Side-chain replacements in a nanobody against azurin

The starting design was a 124-residue nanobody modelled against azurin, the blue copper protein of Pseudomonas aeruginosa. It sat with a framework face against the target as well as its CDR loops. All structures and outcomes described here were computed, and none has been tested by experiment.

Azurin: AECSVDIQGNDQMQFNTNAITVDKSCKQFTVNLSHPGNLPKNVMGHNWVLSTAADMQGVVTDGMASGLDKDYLKPDDSRVIAHTKLIGSGEKDSVTFDVSKLKEGEQYMSFCTFPGHSALMKGTLTLK

Starting nanobody: QVQLVESGGGLVQAGGSLRLSCAASRYLSDIQHVAWFRRAPGKEREFVAAIVWSDGITYYADSVKGRFTISRDHAKNTVSLQMNSLRPEDTAVYYCAINAKDPGSSLGLLELYWGQGTRVTVSA

Predicted structure:
Amino acid sequence: AECSVDIQGNDQMQFNTNAITVDKSCKQFTVNLSHPGNLPKNVMGHNWVLSTAADMQGVVTDGMASGLDKDYLKPDDSRVIAHTKLIGSGEKDSVTFDVSKLKEGEQYMSFCTFPGHSALMKGTLTLK
Amino acid sequence: QVQLVESGGGLVQAGGSLRLSCAASRYLSDIQHVAWFRRAPGKEREFVAAIVWSDGITYYADSVKGRFTISRDHAKNTVSLQMNSLRPEDTAVYYCAINAKDPGSSLGLLELYWGQGTRVTVSA
């Protein structure tokens, strides 16, 4: 089974998918984030961040308080299961996490924590 | 709560011009950037233009380069989008977004504020 996904975050404040499926047979899963377009990190920066649905809002709020030089993430936030760096146009970053961190029946969300982006840049992640 | 108000939209013939403005309902601090987006009927939102507040560096979508100009007015604390040589494909609702802090909010966090939009219709 494929244990990775390619995700794009663009200048229109959109991810190119709103649902990610992780196959239970995977021991690890990799997200490859890229940023097509022309806008810099300080205007249209994107990261890919994974938490439970219940934790998403707290991660977002604490990320906004942490600022650009912390990639809009609270340092060592235990609610964050996996995350990429914040990237601007022409950049890319990847993250690999152990699938054992996911539980069947739990609701997960992936999202961007740049201020204002998670309203539109969010989606489900499901263990199948 | 902060509200952004766009103005200057309307009906114009192809080849014409419009100037959009964006203002906040109350003072915003630490403005980082301002951007314009648009959404045409049945289509997804499209980036149009942005300006970085501190240094005035501008960015434009390829579809509007050379025709649209984003500018800021320090004295009025407002942002404008000058739209020249308008085409029917520019027909859309235009939204401004301001990345800034509201000192009157309880947390004072850096957020992205949106306007309700102003309609631009370009007739053939």

Numbering runs sequentially along each chain and follows no antibody scheme. In the binder's CDR1, H33 lay against azurin's V43 and F114 and hydrogen-bonded to the V43 backbone. Y59 in CDR2 rested on the target's L39 and P40. In CDR3, L109 covered azurin's M64 and A65, E111 also met M64, and L112 sat on M13 and G116. From the framework, F37 touched the target's Q12 and M44, F47 its D11 and L39, and W114 its M13, while E44 hydrogen-bonded to its Q14. Each candidate was made from the best design so far, the incumbent, and compared with it.

The first candidate combined L107Y and E111L in CDR3, where L107 had grazed azurin's T61 and E111 had leaned on its M64. Introducing the pair was predicted to lower binding sharply. L111 still met M64, but Y107 found no steady partner. The binder's L109 moved from the target's M64 and A65 to T61, and H33 lost its hydrogen bond. The loop seemed to have shifted, though neither replacement could be blamed alone.

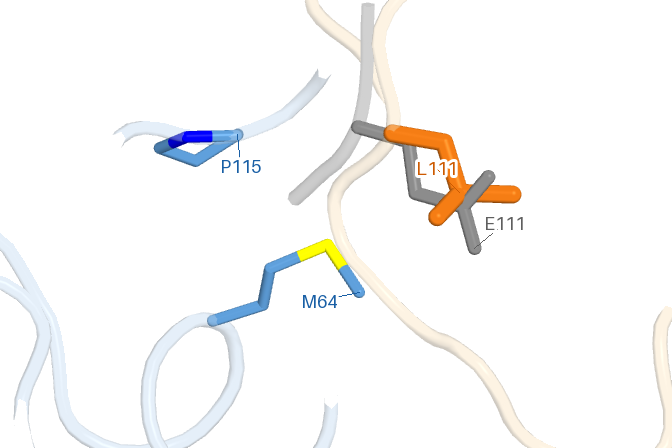
E111L beside azurin's M64 and P115, with the old side chain in gray, the new one in orange and the target's residues in blue. Only one of the repeated predictions is pictured each time, with dashes for its possible hydrogen bonds; some don't hold up in repeat predictions, and the text doesn't count them.

Next came V52L with E111F. V52, in CDR2, had lightly touched azurin's N42 and V43, while E111 lay on its M64. With these replacements made, the incumbent remained by far the better predicted binder. L52 settled on V43 and F111 on M64, but the binder's H33 lost its hydrogen bond and its contact with the target's F114, and F37 came off the target's M44. The added bulk may have been accommodated at the expense of existing contacts.

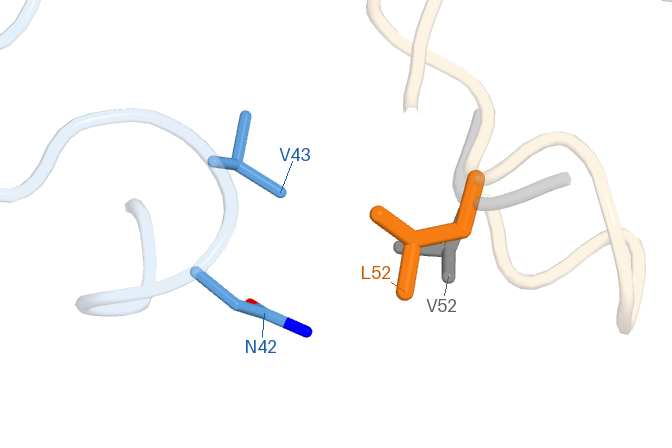
V52L shown with azurin's N42 and V43.

L107S put a small polar side chain in place of the leucine that brushed azurin's T61. This variant's predicted affinity was much lower than the incumbent's. The serine made no lasting target contact, the binder's L109 and L112 left azurin's M64 and M13 respectively, and H33 again lost its hydrogen bond. L107 probably helped shape CDR3, which would explain how a residue with so little direct contact could matter so much.

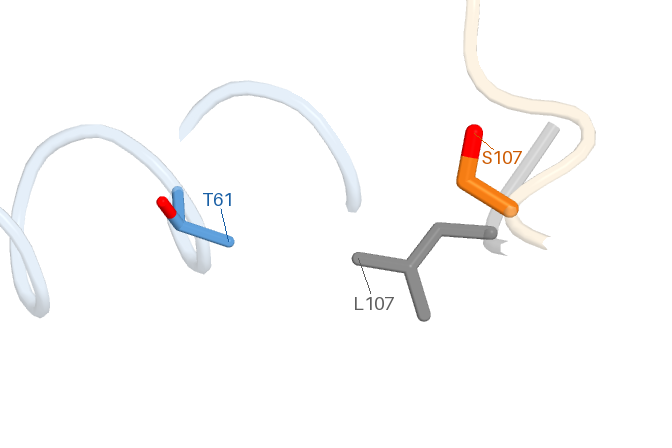
L107S shown with azurin's T61.

H33V and L112Y were then tried together. H33 had engaged the target's V43 and F114, and L112 its M13 and G116. The binder bearing both fell far short of the incumbent in the prediction. It could not be placed on azurin with confidence, so there were no new contacts to interpret. Shrinking one contact residue while enlarging another may have spoiled the fit.

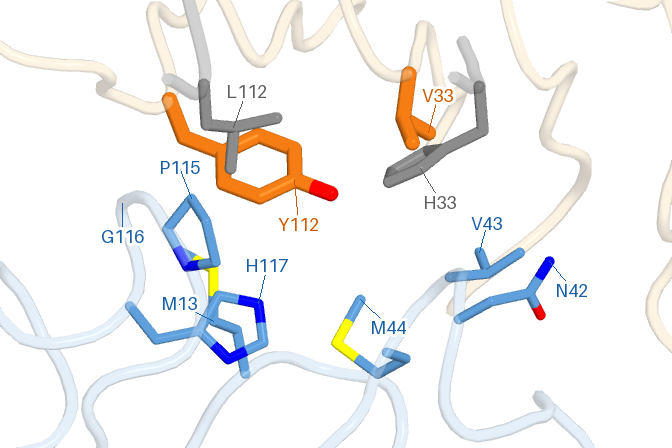
H33V and L112Y among azurin's M13, N42, V43, M44, P115, G116 and H117.

L112E placed a charge where the leucine had rested on azurin's M13 and G116. With this modification, computed affinity fell steeply. The glutamate only skimmed the target's M13, P115, G116 and H117. The binder's L109 lost azurin's M64, and the H33 hydrogen bond moved from the backbone of V43 to that of N42. A carboxylate is costly to strip of water, and this largely nonpolar patch presumably offered little in return.

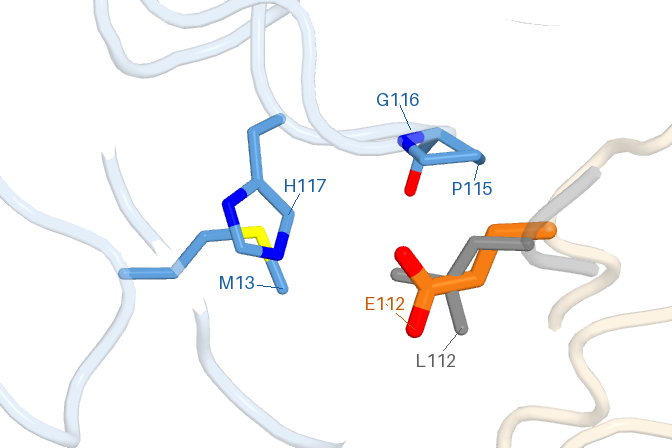
L112E beside azurin's M13, P115, G116 and H117.

K101R exchanged one positive side chain for another at a CDR3 position with no steady hold on the target. Introducing it was predicted to raise binding slightly, and this candidate became the incumbent. The arginine made no stable contact with azurin either, so the interface did not explain the small gain.

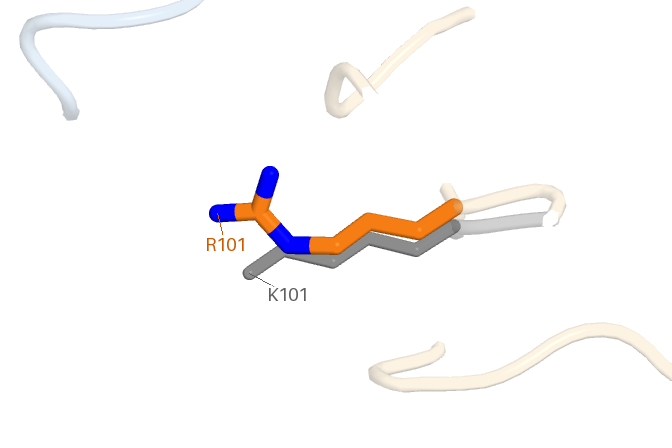
K101R, with no target residue near enough to be drawn.

L110F enlarged a CDR3 leucine that, in the new incumbent, lay against azurin's Y72 and P115. Once it was made, the incumbent was outperformed as a predicted binder, and F110 was carried forward with R101. Yet the phenylalanine only brushed the target's M64 and P115, and the binder's R45 lost a hydrogen bond to the backbone of azurin's Q12. These contacts gave no clear reason for the improvement.

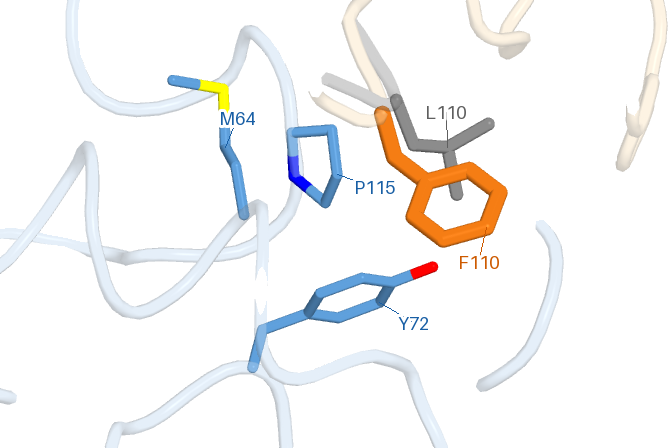
L110F beside azurin's M64, Y72 and P115.

A50F put a ring on a CDR2 position whose alanine had just reached azurin's V43. The variant's computed affinity was far below the incumbent's, and no reliable binding arrangement emerged. There was probably too little room at this position for a side chain so much larger than a methyl group.

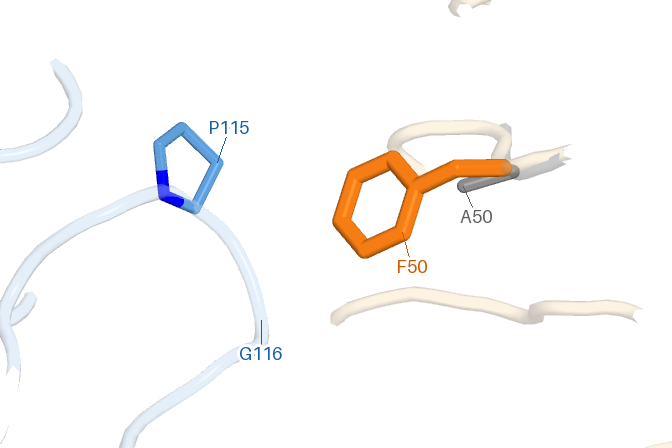
A50F with azurin's P115 and G116, the old binder laid onto the new pose.

H33Y replaced the histidine on azurin's V43 and F114, which in this incumbent no longer made its backbone hydrogen bond. The binder bearing tyrosine was predicted to underperform the incumbent by a wide margin. Y33 nevertheless kept both contacts and hydrogen-bonded to the V43 backbone. In the framework, F37 and E46 gained contact with the target's Q12 and F47 with its D11, but F47 lost a backbone hydrogen bond to Q12. The longer side chain may have nudged the whole binder, at a cost that the added hydrogen bond did not repay.

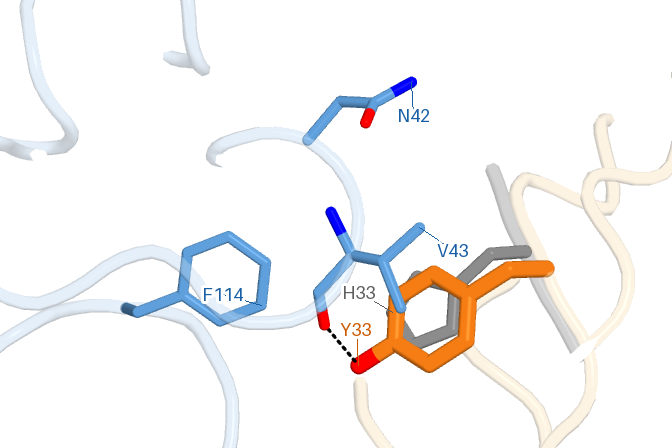
H33Y beside azurin's N42, V43 and F114.

Another candidate paired H33F with V52T. The histidine had rested on the target's V43 and F114, and the valine had grazed its N42 and V43. Through these replacements, modelled affinity fell. F33 kept the histidine's partners and added N42, T52 touched what the valine had, and the binder's L112 gained azurin's P115. The contacts did not account for the loss, and the effects of the two replacements could not be separated.

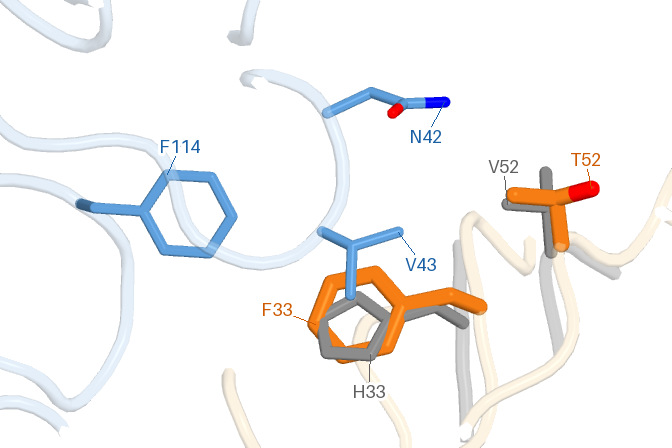
H33F and V52T with azurin's N42, V43 and F114.

H33F was also combined with V52Y, putting rings in place of both the histidine on azurin's V43 and F114 and the valine near its N42 and V43. Introducing them was predicted to lower binding greatly, and the binder's position became uncertain. Since this differed from the preceding candidate only at position 52, tyrosine appeared less well tolerated there than threonine, perhaps through crowding alongside F33.

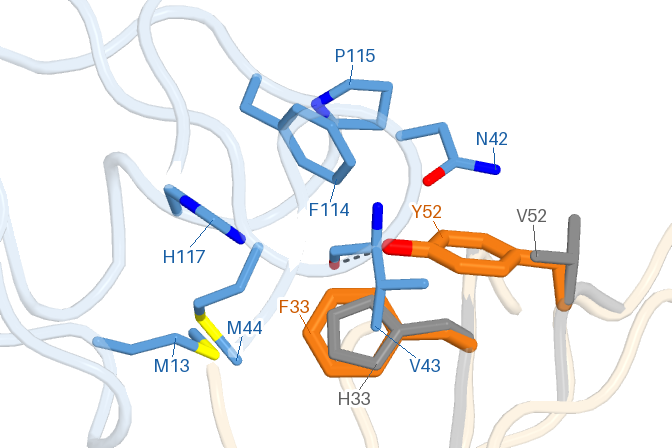
H33F and V52Y with azurin's M13, N42, V43, M44, F114, P115 and H117, the old binder laid onto the new pose.

E111Y changed a glutamate that by now only skimmed azurin's M64 and P115. With the tyrosine in place, the incumbent was roughly matched as a predicted binder, and the replacement was not kept. Y111 lay more firmly on M64, to no evident benefit. The charge thus seemed dispensable, which hinted, without proving it, that the earlier losses with E111L and E111F owed much to the accompanying replacements.

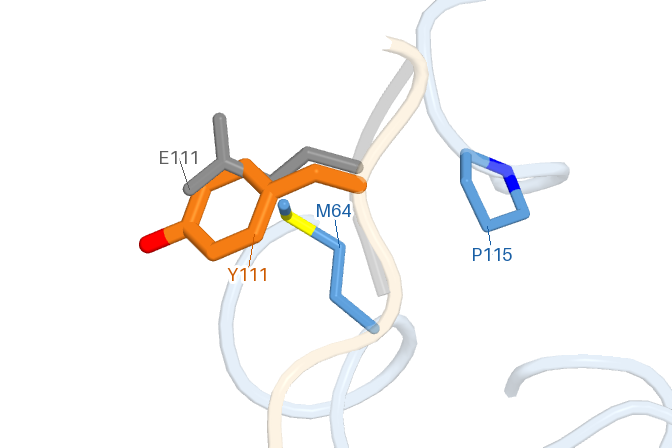
E111Y beside azurin's M64 and P115.

F110I swapped the ring that brushed the target's M64 and P115 for a branched aliphatic side chain. Its predicted affinity was lower than the incumbent's. I110 made the same light contacts, but the framework sat differently: F37, R45 and F47 gained azurin's Q12, L120 and D11 respectively, while F47 lost its backbone hydrogen bond to Q12. Isoleucine branches close to the backbone and may have suited this loop less well.

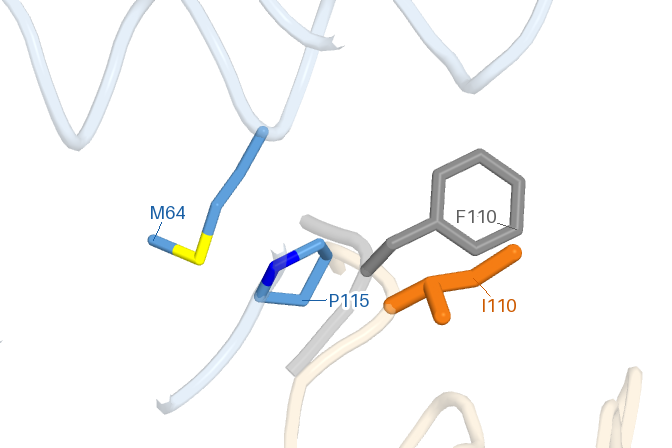
F110I beside azurin's M64 and P115.

N99L came with F110L, which restored the starting residue at 110. N99, in CDR3, had lightly touched azurin's Y72, F114 and P115, and F110 its M64 and P115. The binder bearing both outperformed the incumbent in the prediction and took its place. L99 nestled against F114 and P115, L110 grazed M64, Y72 and P115, and the binder's E111 settled back onto M64. Only N99L distinguished this candidate from the earlier K101R design, which F110 had already bettered, so the gain pointed to L99. A leucine presumably suited the target's phenylalanine and proline rings better than a polar amide of similar size.

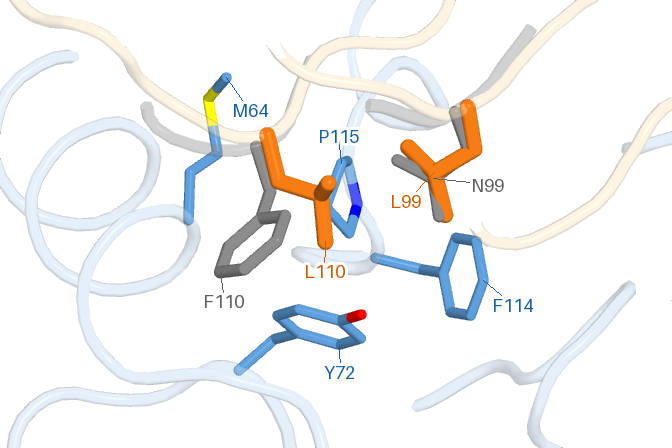
N99L and F110L with azurin's M64, Y72, F114 and P115.

Y59W and L110Y enlarged the tyrosine on azurin's L39 and P40 and the leucine near its M64, Y72 and P115. With the binder so modified, computed affinity held about steady, and the incumbent stayed. W59 kept the same partners. Y110 lay against the target's G67 and Y72 and made a backbone-to-backbone hydrogen bond with M64, while the binder's F37 gained azurin's M13. Both positions seemed to have room for larger rings, although opposing effects could have cancelled.

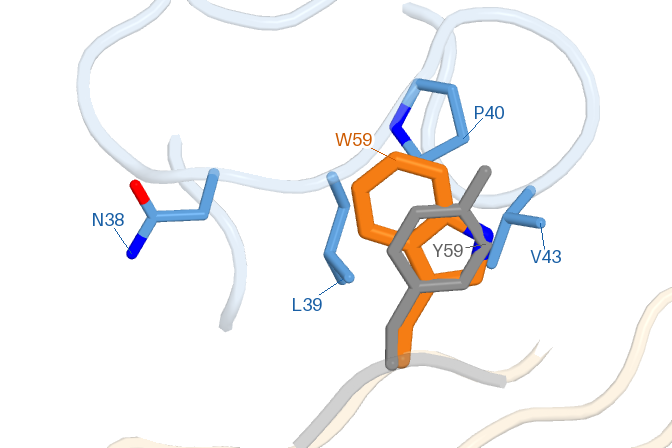
Y59W beside azurin's N38, L39, P40 and V43.

H33M put a flexible chain in place of the ring resting on the target's V43 and F114. Introducing it was predicted to weaken binding severely. M33 scarcely reached V43 and lost F114, and the binder's L112 came off azurin's M13. Taken with the other replacements at 33, this suggested that the site suited histidine's compact, polar ring, and that hydrophobicity or aromaticity alone was no substitute.

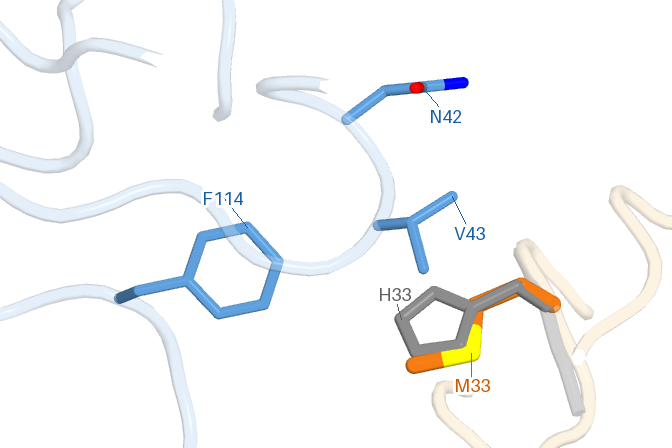
H33M beside azurin's N42, V43 and F114.

The best design overall carried N99L and K101R, with position 110 back at leucine. It was predicted to bind far better than the starting nanobody, and its interface was modelled with confidence.

Final nanobody: QVQLVESGGGLVQAGGSLRLSCAASRYLSDIQHVAWFRRAPGKEREFVAAIVWSDGITYYADSVKGRFTISRDHAKNTVSLQMNSLRPEDTAVYYCAILARDPGSSLGLLELYWGQGTRVTVSA

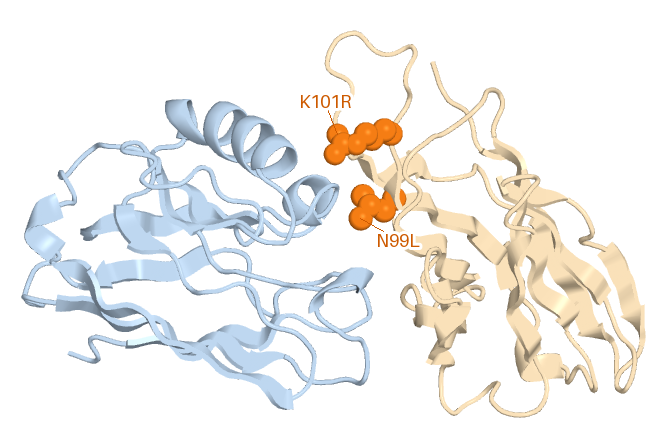
The whole final complex, with azurin in pale blue, the binder in pale orange and the side chains that differ from the start as orange spheres.

The predictions favored a binder that covered azurin's largely nonpolar surface with side chains of moderate size. In CDR3, that meant L99 on the target's F114 and P115, L109 on its M64 and A65, and L112 on its M13 and G116, with L107 probably supporting the loop. Histidine was preferred at 33, against azurin's V43 and F114, and an aromatic residue at 59 covered its L39 and P40. The framework, which was never varied, completed the interface: F37, F47 and W114 lay on the target's M44, L39 and M13 respectively, and R45 and F47 hydrogen-bonded to its Q12.

Arginine was slightly favored at binder position 101, and 111 accepted glutamate or tyrosine. At 110, phenylalanine did better than leucine or isoleucine, though it was never tried alongside L99. The predictions argued against replacing H33 or L107, placing a negative charge at 112, or adding bulk at 50 and probably at 52. Extra contacts or hydrogen bonds were not enough by themselves, and the gain most readily explained came from matching a nonpolar patch on azurin with a nonpolar side chain about the size of the one it replaced.